# Shaping a nanobody against a HipA-like domain

The target is a HipA-like C-terminal domain-containing protein from Corynebacterium cystitidis. All structures and binding changes here are computational predictions, unconfirmed by measurement.

Target sequence: MNWEYHALESYRLAGARVAEAQTITVGDTTVLVLQRFDRGQHGQRISFISAMTATGKRDGEAADYLDIVDAIRHISGDIEGDLEELFRRATLNVVLGNTDDHLRNHAFLSRKEHWFLSPAFDVNPNPQLHARRATSIVGAAQFPEEVHALHPLAEECGLTTLRAKQIVEEIIAAAEHWELESVEQ

Starting nanobody (VHH): QVQLVESGGGSVQAGGSLRLSCAASGNNFSLLLAGWFRQAPGKEREGVAALRWIRGGAYYADSVKGRFTVSLDNAKNTVYLQMNSLKPEDTALYYCAAVDLKKLLKPDPGSEFDYWGQGTQVTVSA

Predicted structure:
Amino acid sequence: MNWEYHALESYRLAGARVAEAQTITVGDTTVLVLQRFDRGQHGQRISFISAMTATGKRDGEAADYLDIVDAIRHISGDIEGDLEELFRRATLNVVLGNTDDHLRNHAFLSRKEHWFLSPAFDVNPNPQLHARRATSIVGAAQFPEEVHALHPLAEECGLTTLRAKQIVEEIIAAAEHWELESVEQ
Amino acid sequence: QVQLVESGGGSVQAGGSLRLSCAASGNNFSLLLAGWFRQAPGKEREGVAALRWIRGGAYYADSVKGRFTVSLDNAKNTVYLQMNSLKPEDTALYYCAAVDLKKLLKPDPGSEFDYWGQGTQVTVSA
């Protein structure tokens, strides 16, 4: 029913970090509810910054996934893990058609004085094939160029060819189990 | 190793209809996108319609919107192009093309699409 909820579930099935989500019915309306991830187990606030802040970019400035790579390398407490997550997320965004993945939809959480790439949130697939991506991938912002750009992105994320291929295979396997809003069978 | 085979072309009078099919066969592929292109004699190849295999969504060139419909049969790995209200300017060799998720990480793919069919002729007489 809710495109955003199904997109988040697709990310979860593909092994990405995702915000907890559920749907509830209010009258005849279905509403998506996202669990806050900037709270700890005891209610304490967890510092949160957007990738726009972490990269130093301003609204309207051209942005690329390599800018996020650079931010991760600069601030992350788990560079290897966060770069792998970024590649998985970029691949999912291409496969699912989430072209509205601007820097404000990528964020970092602070835990014990280290920054980590946050769970995915505000995933909003766009079914139009020619939509330009808000954050380019190694210079590519449209189909099909953005698909090919995942290769150099994997290299910039420090992934071996084998590991990048494993991640892509995990996404393909997850895709076989996705429930599309218009198709059950 | 993967083949795209078009069928359904032919001759029809203006105002008529044709349905093109493009069947994908082979091993070890997972298609993301399939599209239809056409090339008339003396003209450059142009995109006609496309759809995303996963999540749906379709694109149509302005010249065919409202007349052509692209659709998918996942079980048969087949994409269709239903062409209605055909005009003489639709006369062309029609090609199917596809993007394969399993080829995402190949260095320098050489082409924006991973697979191309041989083409099927559509001729529309006045």

Numbering runs sequentially along each chain, without an antibody scheme.

The starting design engages with all three CDR loops. In CDR1, S30, L32 and L33 rest against target I172, V95, F143 and L129. In CDR2, R52 hydrogen-bonds to the backbone of target V95, while I54 and R55 lie on target A175, W178, L96 and P125. CDR3 sets L101, L104 and L105 against helical target residues, including V147, L150, V168 and I172, and its K102 forms a salt bridge with target E169.

Each variant is built on and compared with the current lead, initially this design. Edits always name binder residues.

## 1. E112->L

For the binder carrying E112->L, predicted association is on par with the starting design, which remains the lead. This CDR3 glutamate sits on target P144, near the like-charged E145. Leucine removes that charge, keeps P144 and adds H148, apparently to little net effect.

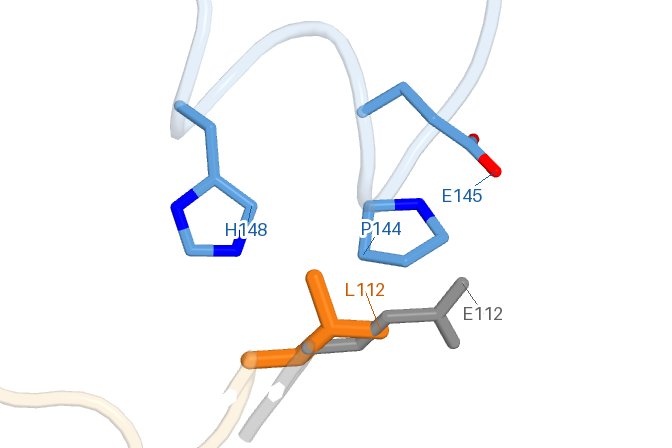
E112->L beside target P144, E145 and H148, with the old side chain gray, the new one orange and target residues blue. In every panel, a dashed line is a polar contact in that particular model; the text counts only contacts that most of the models share.

## 2. R55->Y

In this binder, R55->Y boosts predicted binding and is carried forward. Both side chains pack against target L96 and P125. Since the partners are unchanged, the gain may come from an uncharged ring suiting this nonpolar patch better than flexible, charged arginine.

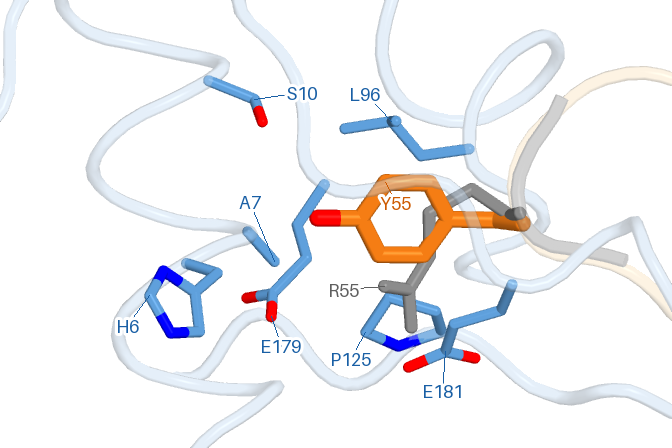
R55->Y with target L96, P125 and nearby residues.

## 3. L101->W

For the L101->W variant, predicted affinity declines, so the lead stands. Leucine contacts target I172, and tryptophan also reaches T91, V95 and V168. However, binder K102 loses its salt bridge and binder L104 leaves target V168, suggesting that the bulky ring disturbs its CDR3 neighbors.

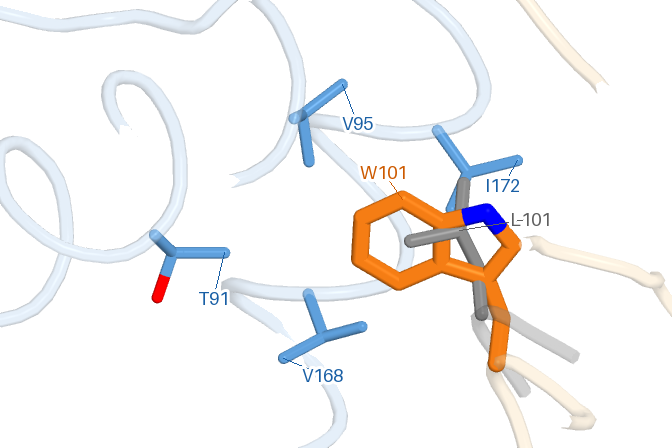
L101->W among target T91, V95, V168 and I172.

## 4. L33->K + Y55->L + K102->L

The binder bearing L33->K + Y55->L + K102->L is predicted to stick far worse than the current lead and is dropped. It has no reliable pose, so its contacts cannot be read. The edits put a charge where leucine met target L129 and F143, remove the ring from L96 and P125, and eliminate the partner of E169. Any could contribute.

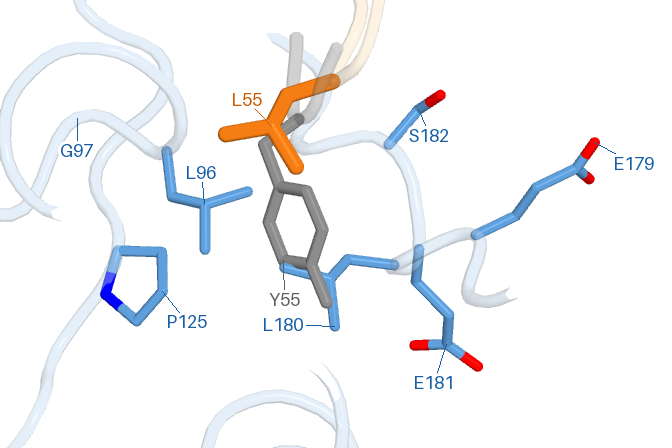
Y55->L near target L96, G97 and P125.

## 5. G56->F

Introduced into the current lead, G56->F produces no net change in predicted binding and is not kept. This CDR2 glycine only grazes target E181 and S182, whereas phenylalanine packs against W3 and P125. Binder L101 gains target V95, but the K102 salt bridge disappears, so gains and losses may cancel.

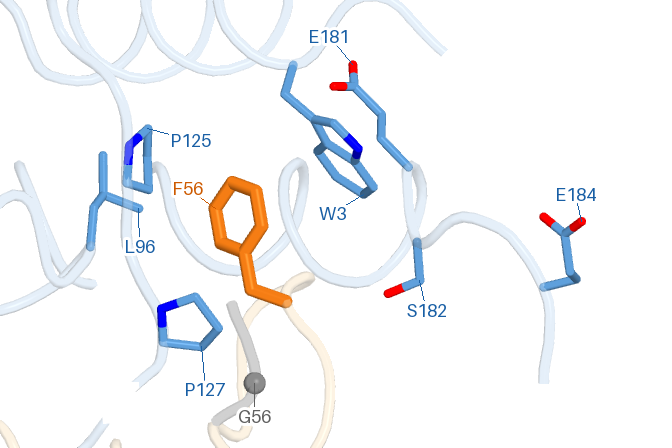
G56->F near target W3, P125, E181 and S182.

## 6. Y55->L + E112->L + D114->N

With Y55->L + E112->L + D114->N, predicted association is disfavored relative to the current lead, which stays. L55 keeps target L96 and trades P125 for W3, L180 and a backbone hydrogen bond with V183. L112 spreads across target F143, P144, V147 and H148, while position 114 loses its faint touch on H148. The K102 salt bridge also goes. Because E112->L was neutral alone, suspicion falls on the other edits or the combination.

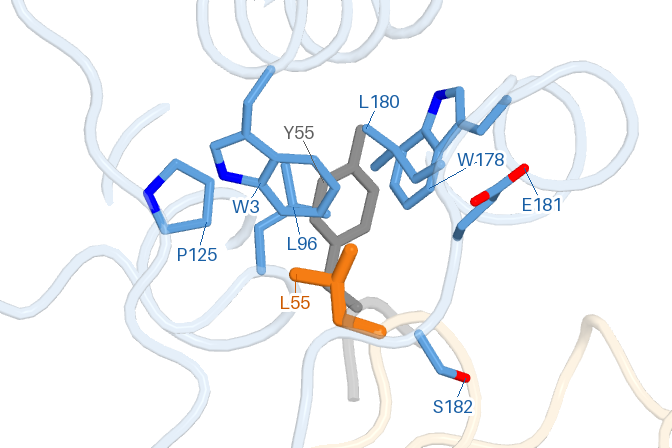
Y55->L near target W3, L96, P125 and L180.

## 7. L33->N + Y55->R + G57->K

In this binder, L33->N + Y55->R + G57->K reduces predicted binding and is set aside. N33 still meets target L129 and F143, but brings a polar amide to nonpolar partners. K57 packs on target P127, while R55 merely brushes L96 and leaves P125. Undoing the favorable tyrosine edit plausibly explains part of the loss.

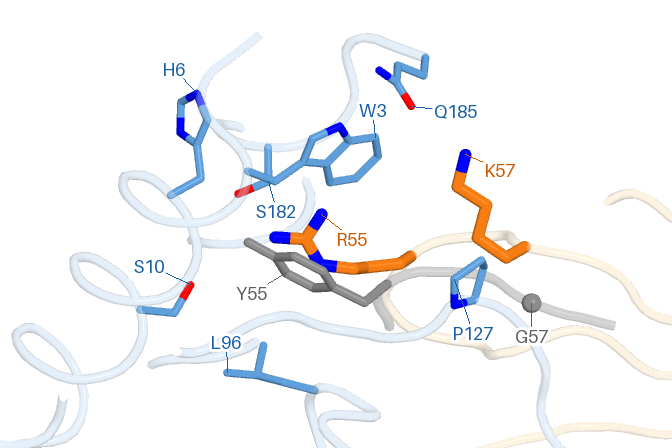
Y55->R + G57->K near target W3, L96 and P127.

## 8. L101->F

For the L101->F variant, predicted affinity declines, leaving the lead unchanged. Phenylalanine keeps target I172 and adds V95, V168 and I171, so the contacts alone do not explain the result. With tryptophan also unfavorable, this helical surface seems to prefer the smaller, aliphatic leucine.

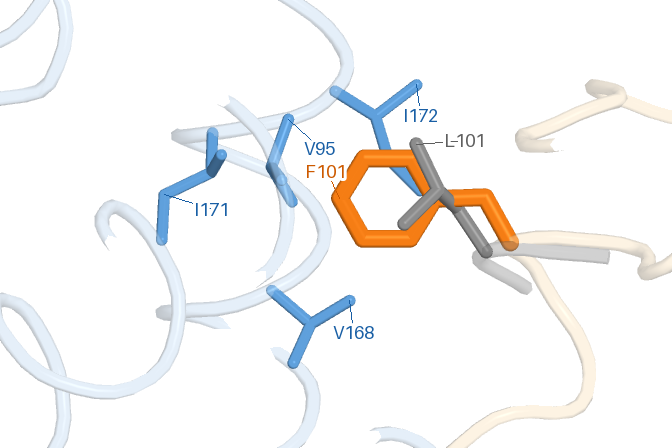
L101->F among target V95, V168, I171 and I172.

## 9. L32->F

The binder bearing L32->F is predicted to stick better than the current lead and replaces it. In CDR1, phenylalanine keeps target V95 but gives up F143. Binder F113 picks up F143 and binder L101 gains V95, while binder L104 loses target V147 and V168. The benefit may lie in this repacking, though no single contact accounts for it.

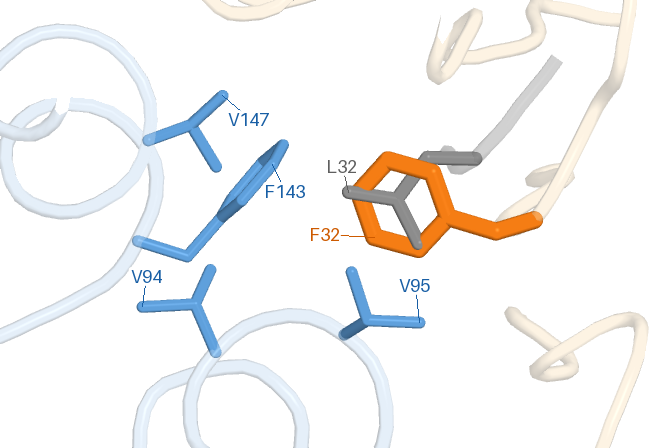
L32->F beside target V94, V95, F143 and V147.

## 10. I54->L + Y55->L + E112->L

Introduced into the current lead, I54->L + Y55->L + E112->L produces a loss in predicted binding and is discarded. Position 54 keeps target W178 but loses L180. In this lead, Y55 hydrogen-bonds to target S10 and the backbone of H6, which a leucine side chain cannot do. Binder R52 also loses its bond to the backbone of target V94. Broader packing by L112, from target P144 onto F143, V147 and H148, apparently cannot compensate.

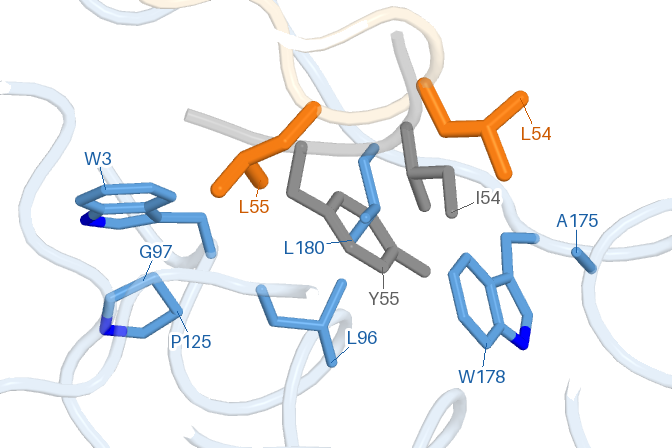
I54->L + Y55->L near target W3, L96, W178 and L180.

## 11. F32->L + L104->V + E112->L

With F32->L + L104->V + E112->L, predicted association is favored over the current lead, and all three edits are carried forward. The pose shifts. The restored L32 contacts target V95 and now V147. In CDR3, the shorter V104 touches target V147, L150 and V168, where leucine held only L150. L112 moves from target P144 to E145, and its backbone hydrogen-bonds to H148. The K102 salt bridge is lost.

Valine may let the loop settle more snugly on the helices, but no variant isolates it. Leucine at 32 was previously less favorable, and E112->L neutral, so the credit belongs to the combination.

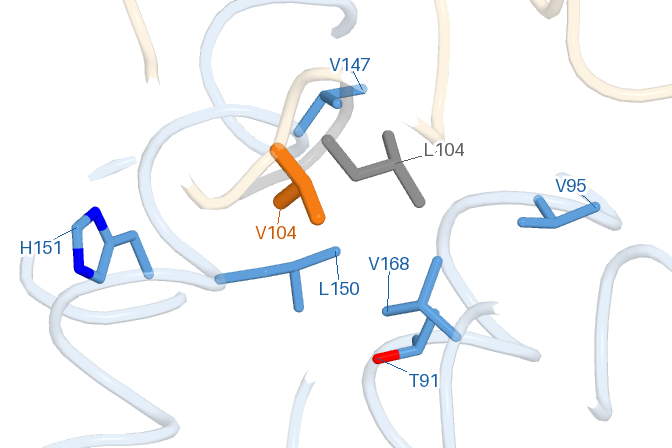
L104->V among target V147, L150, H151 and V168.

## 12. A58->T

In this binder, A58->T leaves predicted binding essentially unaltered, and the lead stays. This CDR2 alanine packs on target Q185 and hydrogen-bonds to it through its backbone. Threonine loses that attachment and only skims target L129, suggesting that this particular link is dispensable.

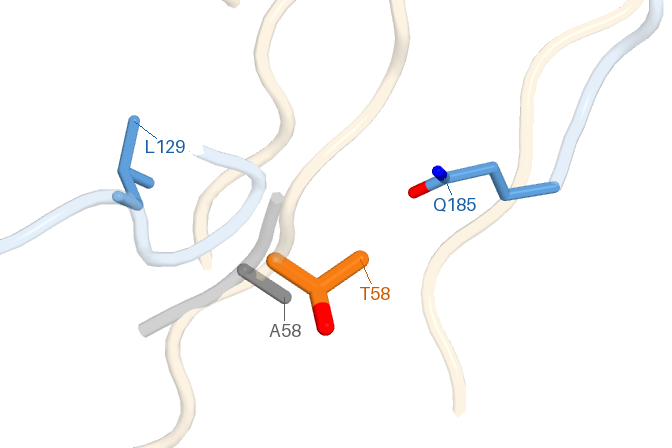
A58->T with target L129 and Q185.

## 13. L51->R + G56->P + Y59->E

For the L51->R + G56->P + Y59->E variant, predicted affinity declines, so these CDR2 edits are dropped. R51 abandons leucine's packing on target V183 and Q185. P56 reaches target W3, and E59 retains L129 while adding H130. Replacing hydrophobic side chains with charges may be costly, as may stiffening the loop with proline.

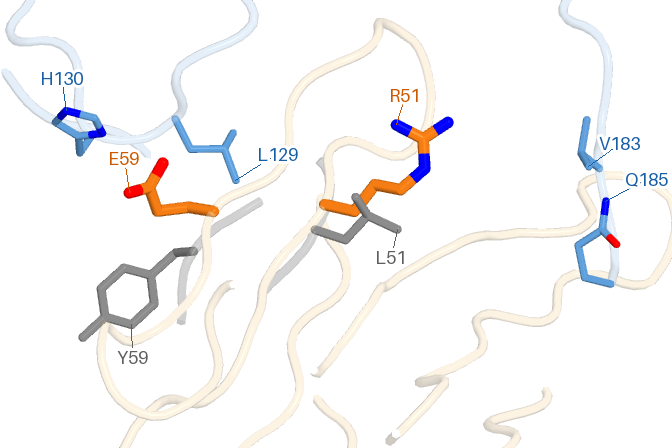
L51->R + Y59->E with target L129, H130, V183 and Q185.

## 14. S30->V

The binder bearing S30->V is predicted to stick worse than the current lead, which is retained. Valine might seem a good partner for target I172, yet it makes less contact than serine. Binder F29 also loses target E176, and binder Y60 loses Q185, although the K102 salt bridge returns. The branched side chain may unsettle CDR1.

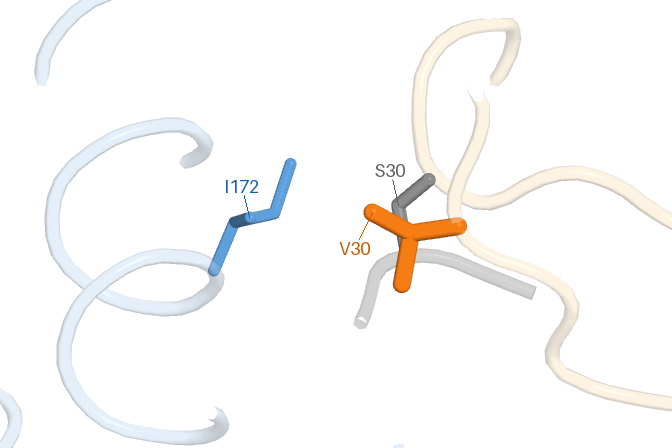
S30->V beside target I172.

## 15. G57->N + V104->N + D114->T

Introduced into the current lead, G57->N + V104->N + D114->T produces a large loss in predicted binding and is not kept. The pose shifts, and position 57 loses its backbone hydrogen bond to target Q185. N104 hydrogen-bonds to target H148 but leaves L150 and V168, while T114 makes no lasting contact. A polar amide on this hydrophobic patch is a plausible cause, though the edits cannot be separated.

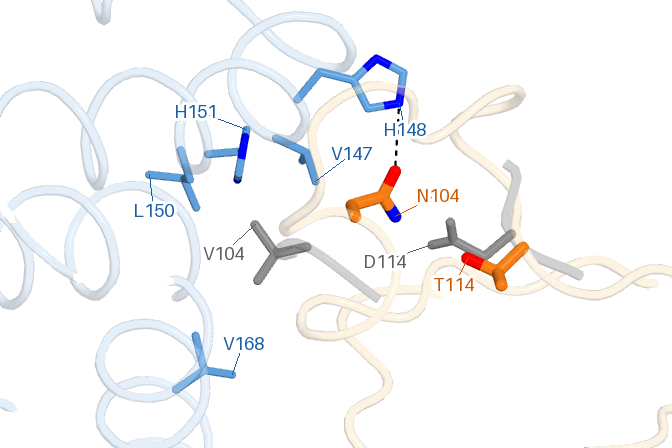
V104->N + D114->T with target V147, H148, L150 and V168.

## The final design

The best design is variant 11, which differs from the start by R55->Y + L104->V + E112->L. It is predicted to bind far better, with a confidently modelled interface.

Final sequence: QVQLVESGGGSVQAGGSLRLSCAASGNNFSLLLAGWFRQAPGKEREGVAALRWIYGGAYYADSVKGRFTVSLDNAKNTVYLQMNSLKPEDTALYYCAAVDLKKVLKPDPGSLFDYWGQGTQVTVSA

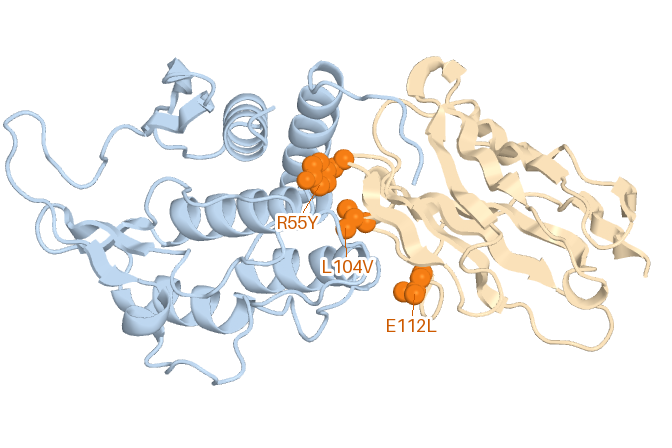
The final complex, with the target pale blue, the binder pale orange and side chains that differ from the start as orange spheres.

## What this target wants

The predictions favor moderately sized aliphatic side chains on the target's helical face: binder L101 on V95, V168 and I172, V104 on V147, L150 and V168, and L105 on H151, A164 and K165. Binder position 32 takes a hydrophobic residue against target V95, with leucine or phenylalanine depending on context. Leucine at 112 fits the best combination but shows no benefit alone.

In CDR2, they favor tyrosine at 55, beside target W3 and P125. The final model also keeps binder I54 on target W178 and L180, binder R52 bonded to the backbone of target V94 and V95, and binder L33 on target L129 and F143. CDR2 and framework residues hold the target's end segment, L180 to Q185, although edits barely test that attachment in isolation.

The predictions argue against aromatic rings at binder position 101 and valine at 30. Leucine at 55 and polar or charged residues at 33, 51 or 104 also look unfavorable, though only in combinations. The salt bridge to target E169 appears optional, and extra contacts alone do not ensure better predicted binding.